# Designing a minibinder against a photolyase/cryptochrome domain

The target is a photolyase/cryptochrome alpha/beta domain-containing protein from Nitrosopumilaceae.

Target sequence: MSKYKKTLFIFRRDLRLEDNTGLIYALKNSNEVIPCFILDIDILGNLKKSRLRIKFLNESLKDLNEQLIKRKTNLRIFRGRSEEIIEKIILENKIDGVFLNGDYTKFAQLKENKIKKICNQKKYRF

Starting binder sequence: DRHRILYEFFKFLMDVLLEKAENNGDKKAAKARKKGMKKFDKIMERAKDMSDSEFYDEMMDLYEELLDALEEIENQ

Backbone model:
């Protein structure tokens, strides 16, 4: 009865399983959800501001992956610009839906719009 | 496996350096990338003899060096 067979959920600043609205929605509407994080050059590439963030991100992703392993899955890590690699991920993994939580920063909103354009052009739901 | 996330971050930093070297012809970025790969290879040669915390510390030290190089490149 799920609307989707296999979907991708992209973690961003919401590196948690509890009260994760986008993840809950994906889980309710998919037979399988692939959880992932994208190491995006445009988001993380200004490393002057990101030094402490890199250390916390390493620890946070490790903790998140351990929680996902307890639920018999794991966190997928991808590298590259999100808009360039999403199409490859969709095709290689036979993804029929992409989910993520909203983000209030201007940069994060621009990235989300780019992802939506890719999904519309390839007829995948965002 | 147990170090997979640390490995992916290292590869990410290598990707950033590669882009700067190729797109801008930045010799400092190319040199930093080669140096980072050599240091990573030496860490991996010793990895089986390291505790998880020792490996984490070695990788964080390597990240700091790569971040210093990137900061210098970004400020020129």
């Amino acid at each position: 009865m799920s609307k989707y067979k296999k979907t991708l959920f992209i973690f961003r600043r919401d590196l948690r399983l509890e009260d994760n609205t986008g993840l809950i929605y994906a889980l309710k509407n998919s037979n399988e959800v692939i959880p992932c994080f994208i190491l995006d050059i445009d988001i993380l590439g200004n490393l002057k501001k990101s030094r402490l963030r890199i250390k916390f991100l390493n620890e946070s992703l490790k903790d998140l992956n351990e929680q996902l392993i307890k639920r018999k899955t794991n966190l997928r890590i991808f590298r590259g610009r999100s808009e360039e690699i999403i199409e490859k991920i969709i095709l290689e993994n036979k993804i029929d839906g992409v989910f993520l939580n909203g983000d209030y920063t201007k940069f994060a909103q621009l990235k989300e719009n780019k992802i939506k354009k890719i999904c519309n052009q390839k007829k995948y739901r965002f | 496996d147990r170090h997979r996330i640390l490995y992916e971050f290292f590869k990410f930093l290598m990707d950033v350096l590669l882009e700067k070297a190729e797109n801008n012809g930045d010799k400092k970025a190319a040199k930093a990338r080669k140096k980072g790969m050599k240091k990573f290879d030496k860490i991996m040669e010793r990895a089986k003899d390291m505790s998880d915390s020792e490996f984490y510390d070695e990788m964080m030290d390597l990240y700091e060096e790569l971040l210093d190089a990137l900061e210098e490149i970004e400020n020129q």

All structures and outcomes described here are computed predictions, with no experimental testing behind them.

## Helix 3 near target Ile54

The first mutant, Y63I+D68H, left predicted affinity about the same, so the starting design remained the running best. In binder helix 3, Ile63 rested against target Ile54 as Tyr63 had, suggesting that this contact did not require a ring. Binder Asp68 had no steady partner, and His68 only grazed target Lys49.

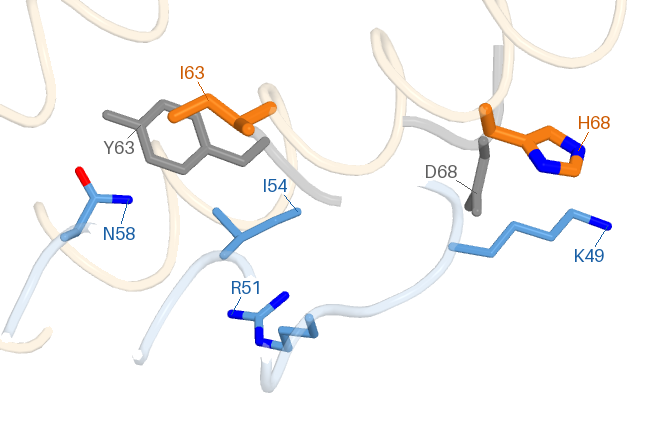
Y63I+D68H near target Lys49, Arg51, Ile54 and Asn58, with old side chains in gray, new ones in orange and target residues in blue. The close-ups each come from a single predicted structure, whose polar contacts are dashed; the text goes by what most predictions agree on, which may be fewer bonds.

## Helix 1 and the target's hydrophobic surface

L13I was predicted to weaken binding greatly and was discarded. Leu13, in binder helix 1, had no steady target contact, yet the mutant could not be placed reliably on the target. The contacts do not explain this; perhaps isoleucine, which branches close to the backbone, disturbed the binder's own packing.

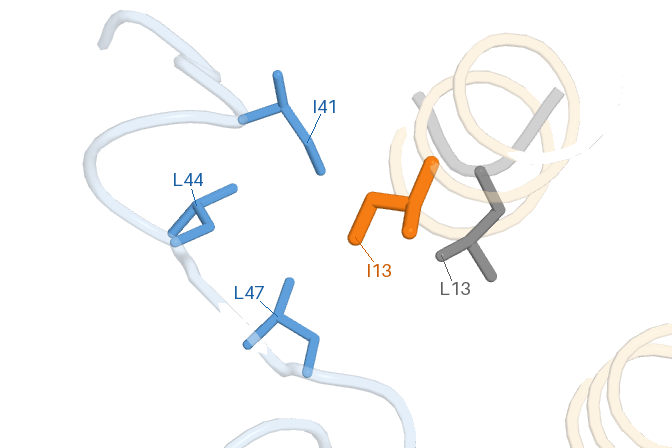
L13I beside target Ile41, Leu44 and Leu47.

With I5R+L13I, the modelled interface also deteriorated sharply, leaving the binder's position uncertain. Binder Ile5 had lain against target Leu61 and Lys62, where arginine would introduce a positive charge. Since L13I alone had a similar outcome, however, the effect of I5R could not be judged.

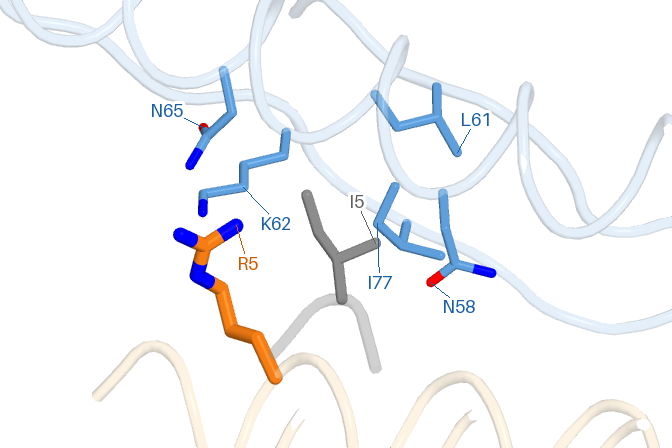
I5R, laid onto the earlier design's pose, near target Asn58, Leu61, Lys62, Asn65 and Ile77.

F12D+E74Y was expected to be a much weaker binder, again without a dependable binding arrangement. Binder Phe12 had nestled among target Leu39, Asp40, Ile41, Leu44 and Arg79, while binder Glu74 only brushed target Lys48. Placing a small, charged aspartate in that largely hydrophobic site was the likelier cause, although it was not tested alone.

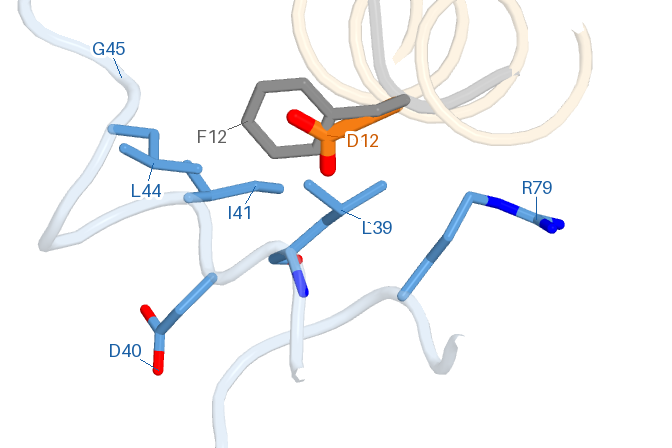
F12D, laid onto the earlier design's pose, among target Leu39, Asp40, Ile41, Leu44, Gly45 and Arg79.

## The target strand carrying Ile77 and Arg79

R4Y was predicted to strengthen binding and became the running best. Binder Arg4 had hydrogen-bonded to target Asn65 and the backbone of target Leu75. Tyr4 instead hydrogen-bonded to the backbone of target Ile77 and packed against that residue, which binder Ile5 now reached too. Tyrosine probably suited this strand because it offers both a hydroxyl for the backbone and a ring for the hydrophobic side chain.

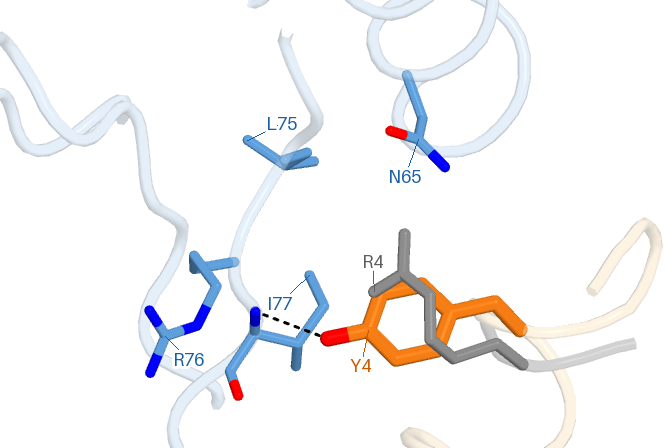
R4Y beside target Asn65, Leu75, Arg76 and Ile77.

D15E made little difference to predicted affinity and was not kept. Binder Glu15 preserved the salt bridge that Asp15 had made to target Arg79 and added some packing against it. Either acid apparently served.

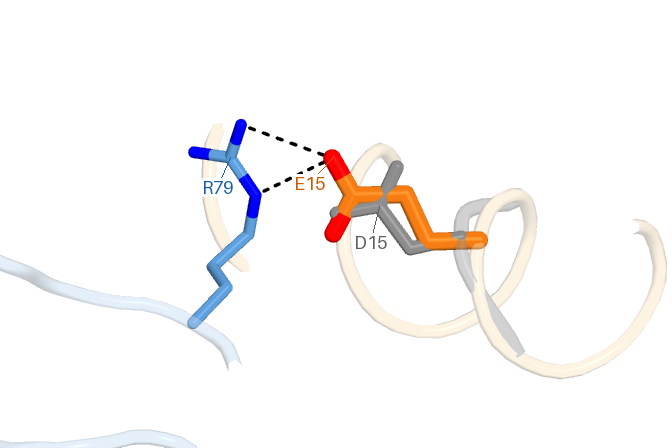
D15E beside target Arg79.

Predicted affinity decreased with Y4W+Y56K+E71S, which was set aside. Binder Trp4 still lay against target Ile77 but lost the backbone hydrogen bond. In helix 3, binder Lys56 replaced tyrosine's packing on target Glu59 with a salt bridge, and binder position 71 traded a faint contact with target Lys48 for one with Arg51. The missing hydrogen bond was a plausible cost, but the edits could not be separated.

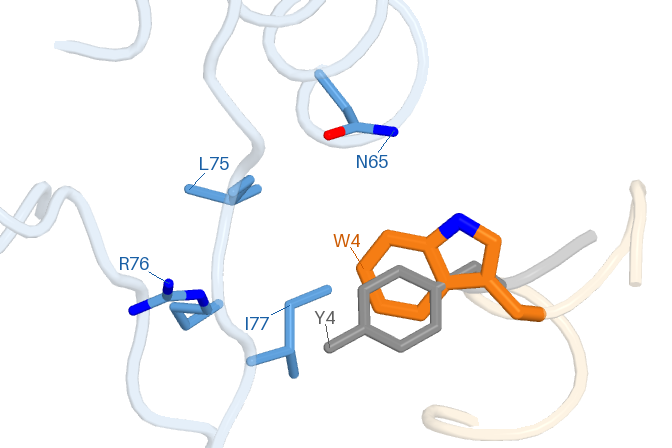
Y4W beside target Asn65, Leu75, Arg76 and Ile77.

## Around the target helix from Arg51 to Lys62

The modelled interface was about equally good with D57N, and the running best stood. Neither Asp57 nor Asn57 of the binder held a steady target contact, so the charge seemed dispensable in this background.

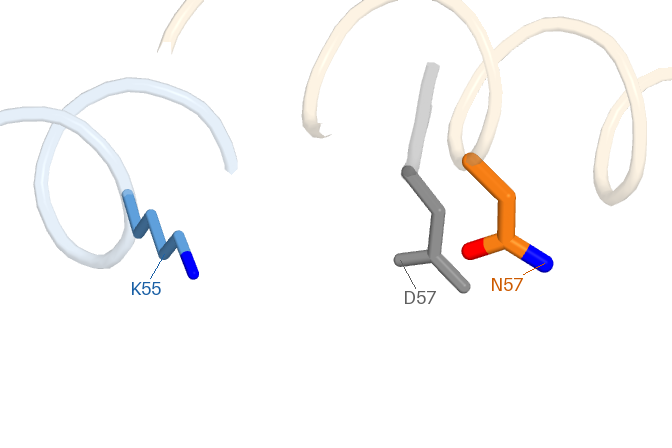
D57N near target Lys55.

F9I was also expected to bind about as well and was not adopted. Binder Phe9 had touched target Leu39, Leu47 and Ile54, whereas Ile9 met Leu57 and Asn58. Binder Ile5 and Leu6 also gained contact with target Asn58, so repacking may have compensated for the lost ring.

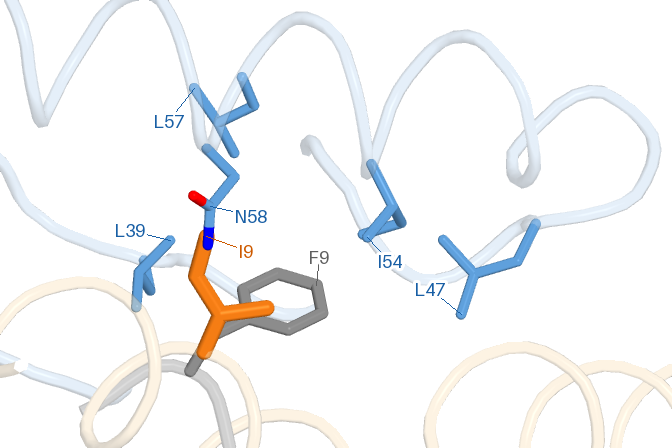
F9I among target Leu39, Leu47, Ile54, Leu57 and Asn58.

I5L+E71K brought a large decrease in predicted affinity and was dropped. Binder Leu5 kept isoleucine's contacts with target Leu61, Lys62 and Ile77 and added Asn58. Binder Lys71, like the glutamate before it, only skimmed target Lys48. These contacts offer no clear explanation, though a positive charge near the target's lysines may have been unfavorable.

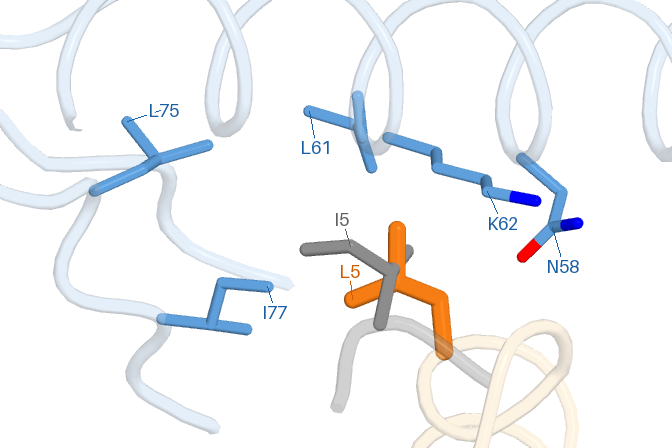
I5L among target Asn58, Leu61, Lys62, Leu75 and Ile77.

For E8V+D61L+Y63N, the modelled interface deteriorated severely, and none of the edits was retained. Binder Val8 still touched target Ile77 and Arg79 but lacked Glu8's salt bridge to the arginine. Binder Leu61 gave up Asp61's salt bridge to target Arg51, and binder Asn63 lost hold of target Ile54. Any of these losses could have contributed.

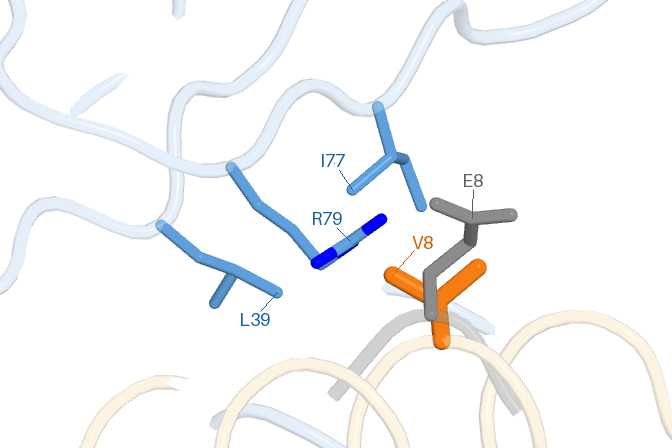
E8V beside target Leu39, Ile77 and Arg79.

## Along binder helix 3

Predicted affinity increased with Y56Q+L70I, which became the running best, carrying Tyr4 forward. Binder Gln56 hydrogen-bonded to target Glu59, where tyrosine had only packed; an amide is a natural donor to a carboxylate. Binder Ile70 lost leucine's marginal contacts with target Leu44 and Lys48, while binder Glu71 gained a salt bridge to target Lys49. The new polar contacts may have helped, but neither edit was isolated.

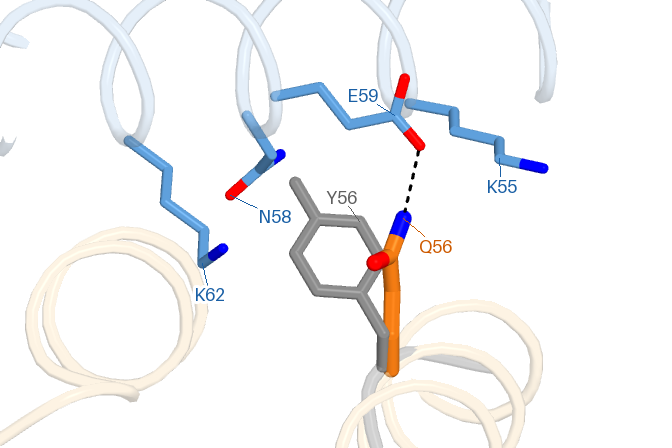
Y56Q near target Lys55, Asn58, Glu59 and Lys62.

M60I+Y63F+I73V was expected to be a stronger binder and took over as the running best. Binder Ile60 kept methionine's contacts with target Arg51 and Ile54 but not those with Lys55 and Asn58. Binder Phe63 stayed against target Ile54, and binder position 73 had no steady partner before or after. The contacts do not explain the gain, though a less flexible side chain at 60 and a less polar ring at 63 could both suit Ile54.

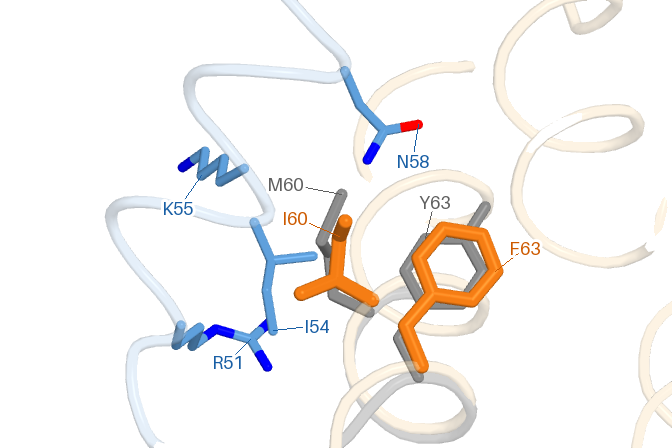
M60I+Y63F beside target Arg51, Ile54, Lys55 and Asn58.

D61M+L67R was predicted to weaken binding drastically and was discarded. Binder Met61 scarcely reached target Arg51, with which Asp61 had formed a salt bridge. Binder Leu67 had covered target Ile54, whereas Arg67 lay against target Lys48 and hydrogen-bonded to its backbone. That bond probably could not offset the lost pairing and packing, especially with extra positive charge facing a basic surface.

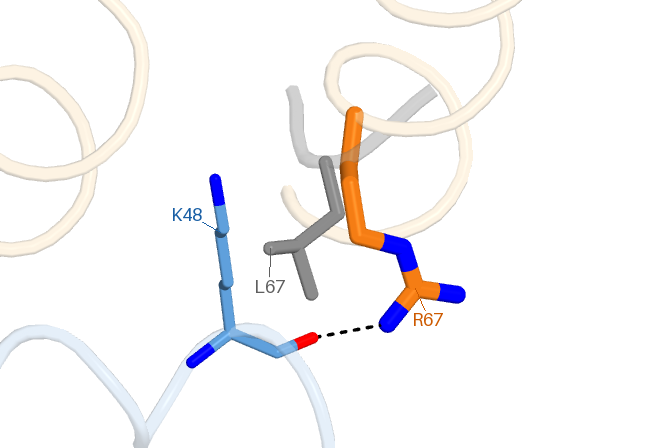
L67R near target Lys48, with the old binder laid onto the new pose.

## Contacts with target Arg79 and Ile54

With E8W+E74D, predicted affinity decreased, and the running best was unchanged. Binder Asp74 kept the salt bridge that Glu74 by now made to target Lys48. Binder Trp8 leaned on target Ile77 and Arg79 but, like valine earlier, lacked the salt bridge. Binder Tyr4 also shifted its backbone hydrogen bond from target Ile77 to Leu75. Together, these changes pointed to position 8 as the likelier cause.

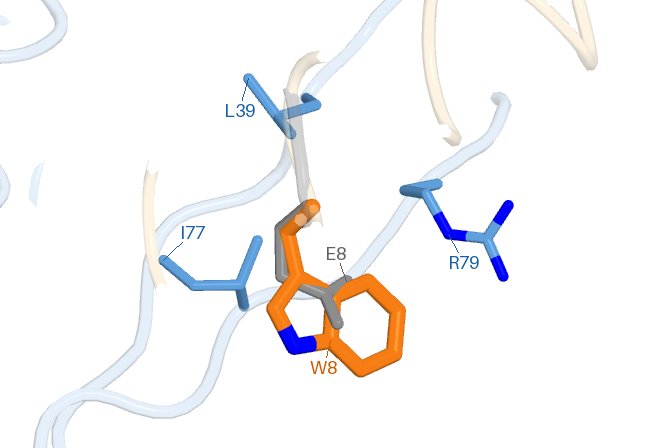
E8W beside target Leu39, Ile77 and Arg79.

Q56N+F63N was expected to be a far weaker binder and was not kept. Binder Asn56, shorter than glutamine, no longer held target Glu59. Binder Asn63 still touched target Ile54, but offered a small polar group in place of a hydrophobic ring. Both mutants containing Asn63 fared badly, consistent with a preference for hydrophobic packing there, although each carried other edits.

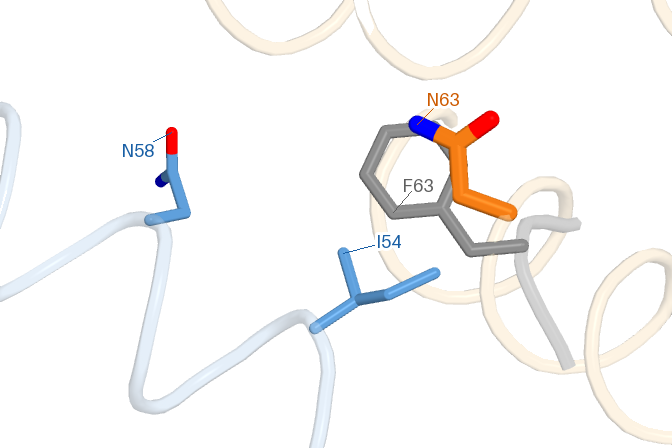
F63N beside target Ile54 and Asn58.

## The whole interface

The best design overall carried R4Y+Y56Q+M60I+Y63F+L70I+I73V. It was expected to be a much stronger binder than the starting design, and its interface was modelled with confidence.

Final binder sequence: DRHYILYEFFKFLMDVLLEKAENNGDKKAAKARKKGMKKFDKIMERAKDMSDSEFQDEMIDLFEELLDAIEEVENQ

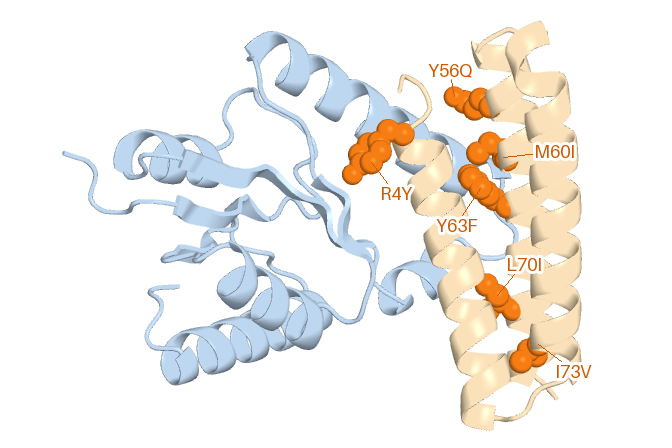
The whole final complex, with the target in pale blue, the binder in pale orange and side chains that differ from the start as orange spheres.

On binder helix 1, the predictions favored Tyr4 for both packing and backbone hydrogen bonding at target Ile77. The hydrophobic center comprised binder Ile5 against target Leu61, binder Phe12 against target Leu39, Ile41 and Leu44, and phenylalanine or isoleucine at binder position 9. Binder acids at 8 and 15 paired with target Arg79, and binder Glu19 with target Arg81.

On binder helix 3, the favored designs set hydrophobic residues at 60, 63 and 67 against target Ile54, with Gln56 reaching target Glu59. Binder acids at 57, 61 and 64 met target Arg51, while those at 71 and 74 met target Lys49 and Lys48, respectively.

The predictions argued against isoleucine at binder position 13, even without a direct target contact. More tentatively, because the edits came in combinations, they disfavored removing the binder's acids at 8 or 61, adding positive charge near target Lys48, and placing polar or charged side chains at binder positions 12, 63 or 67.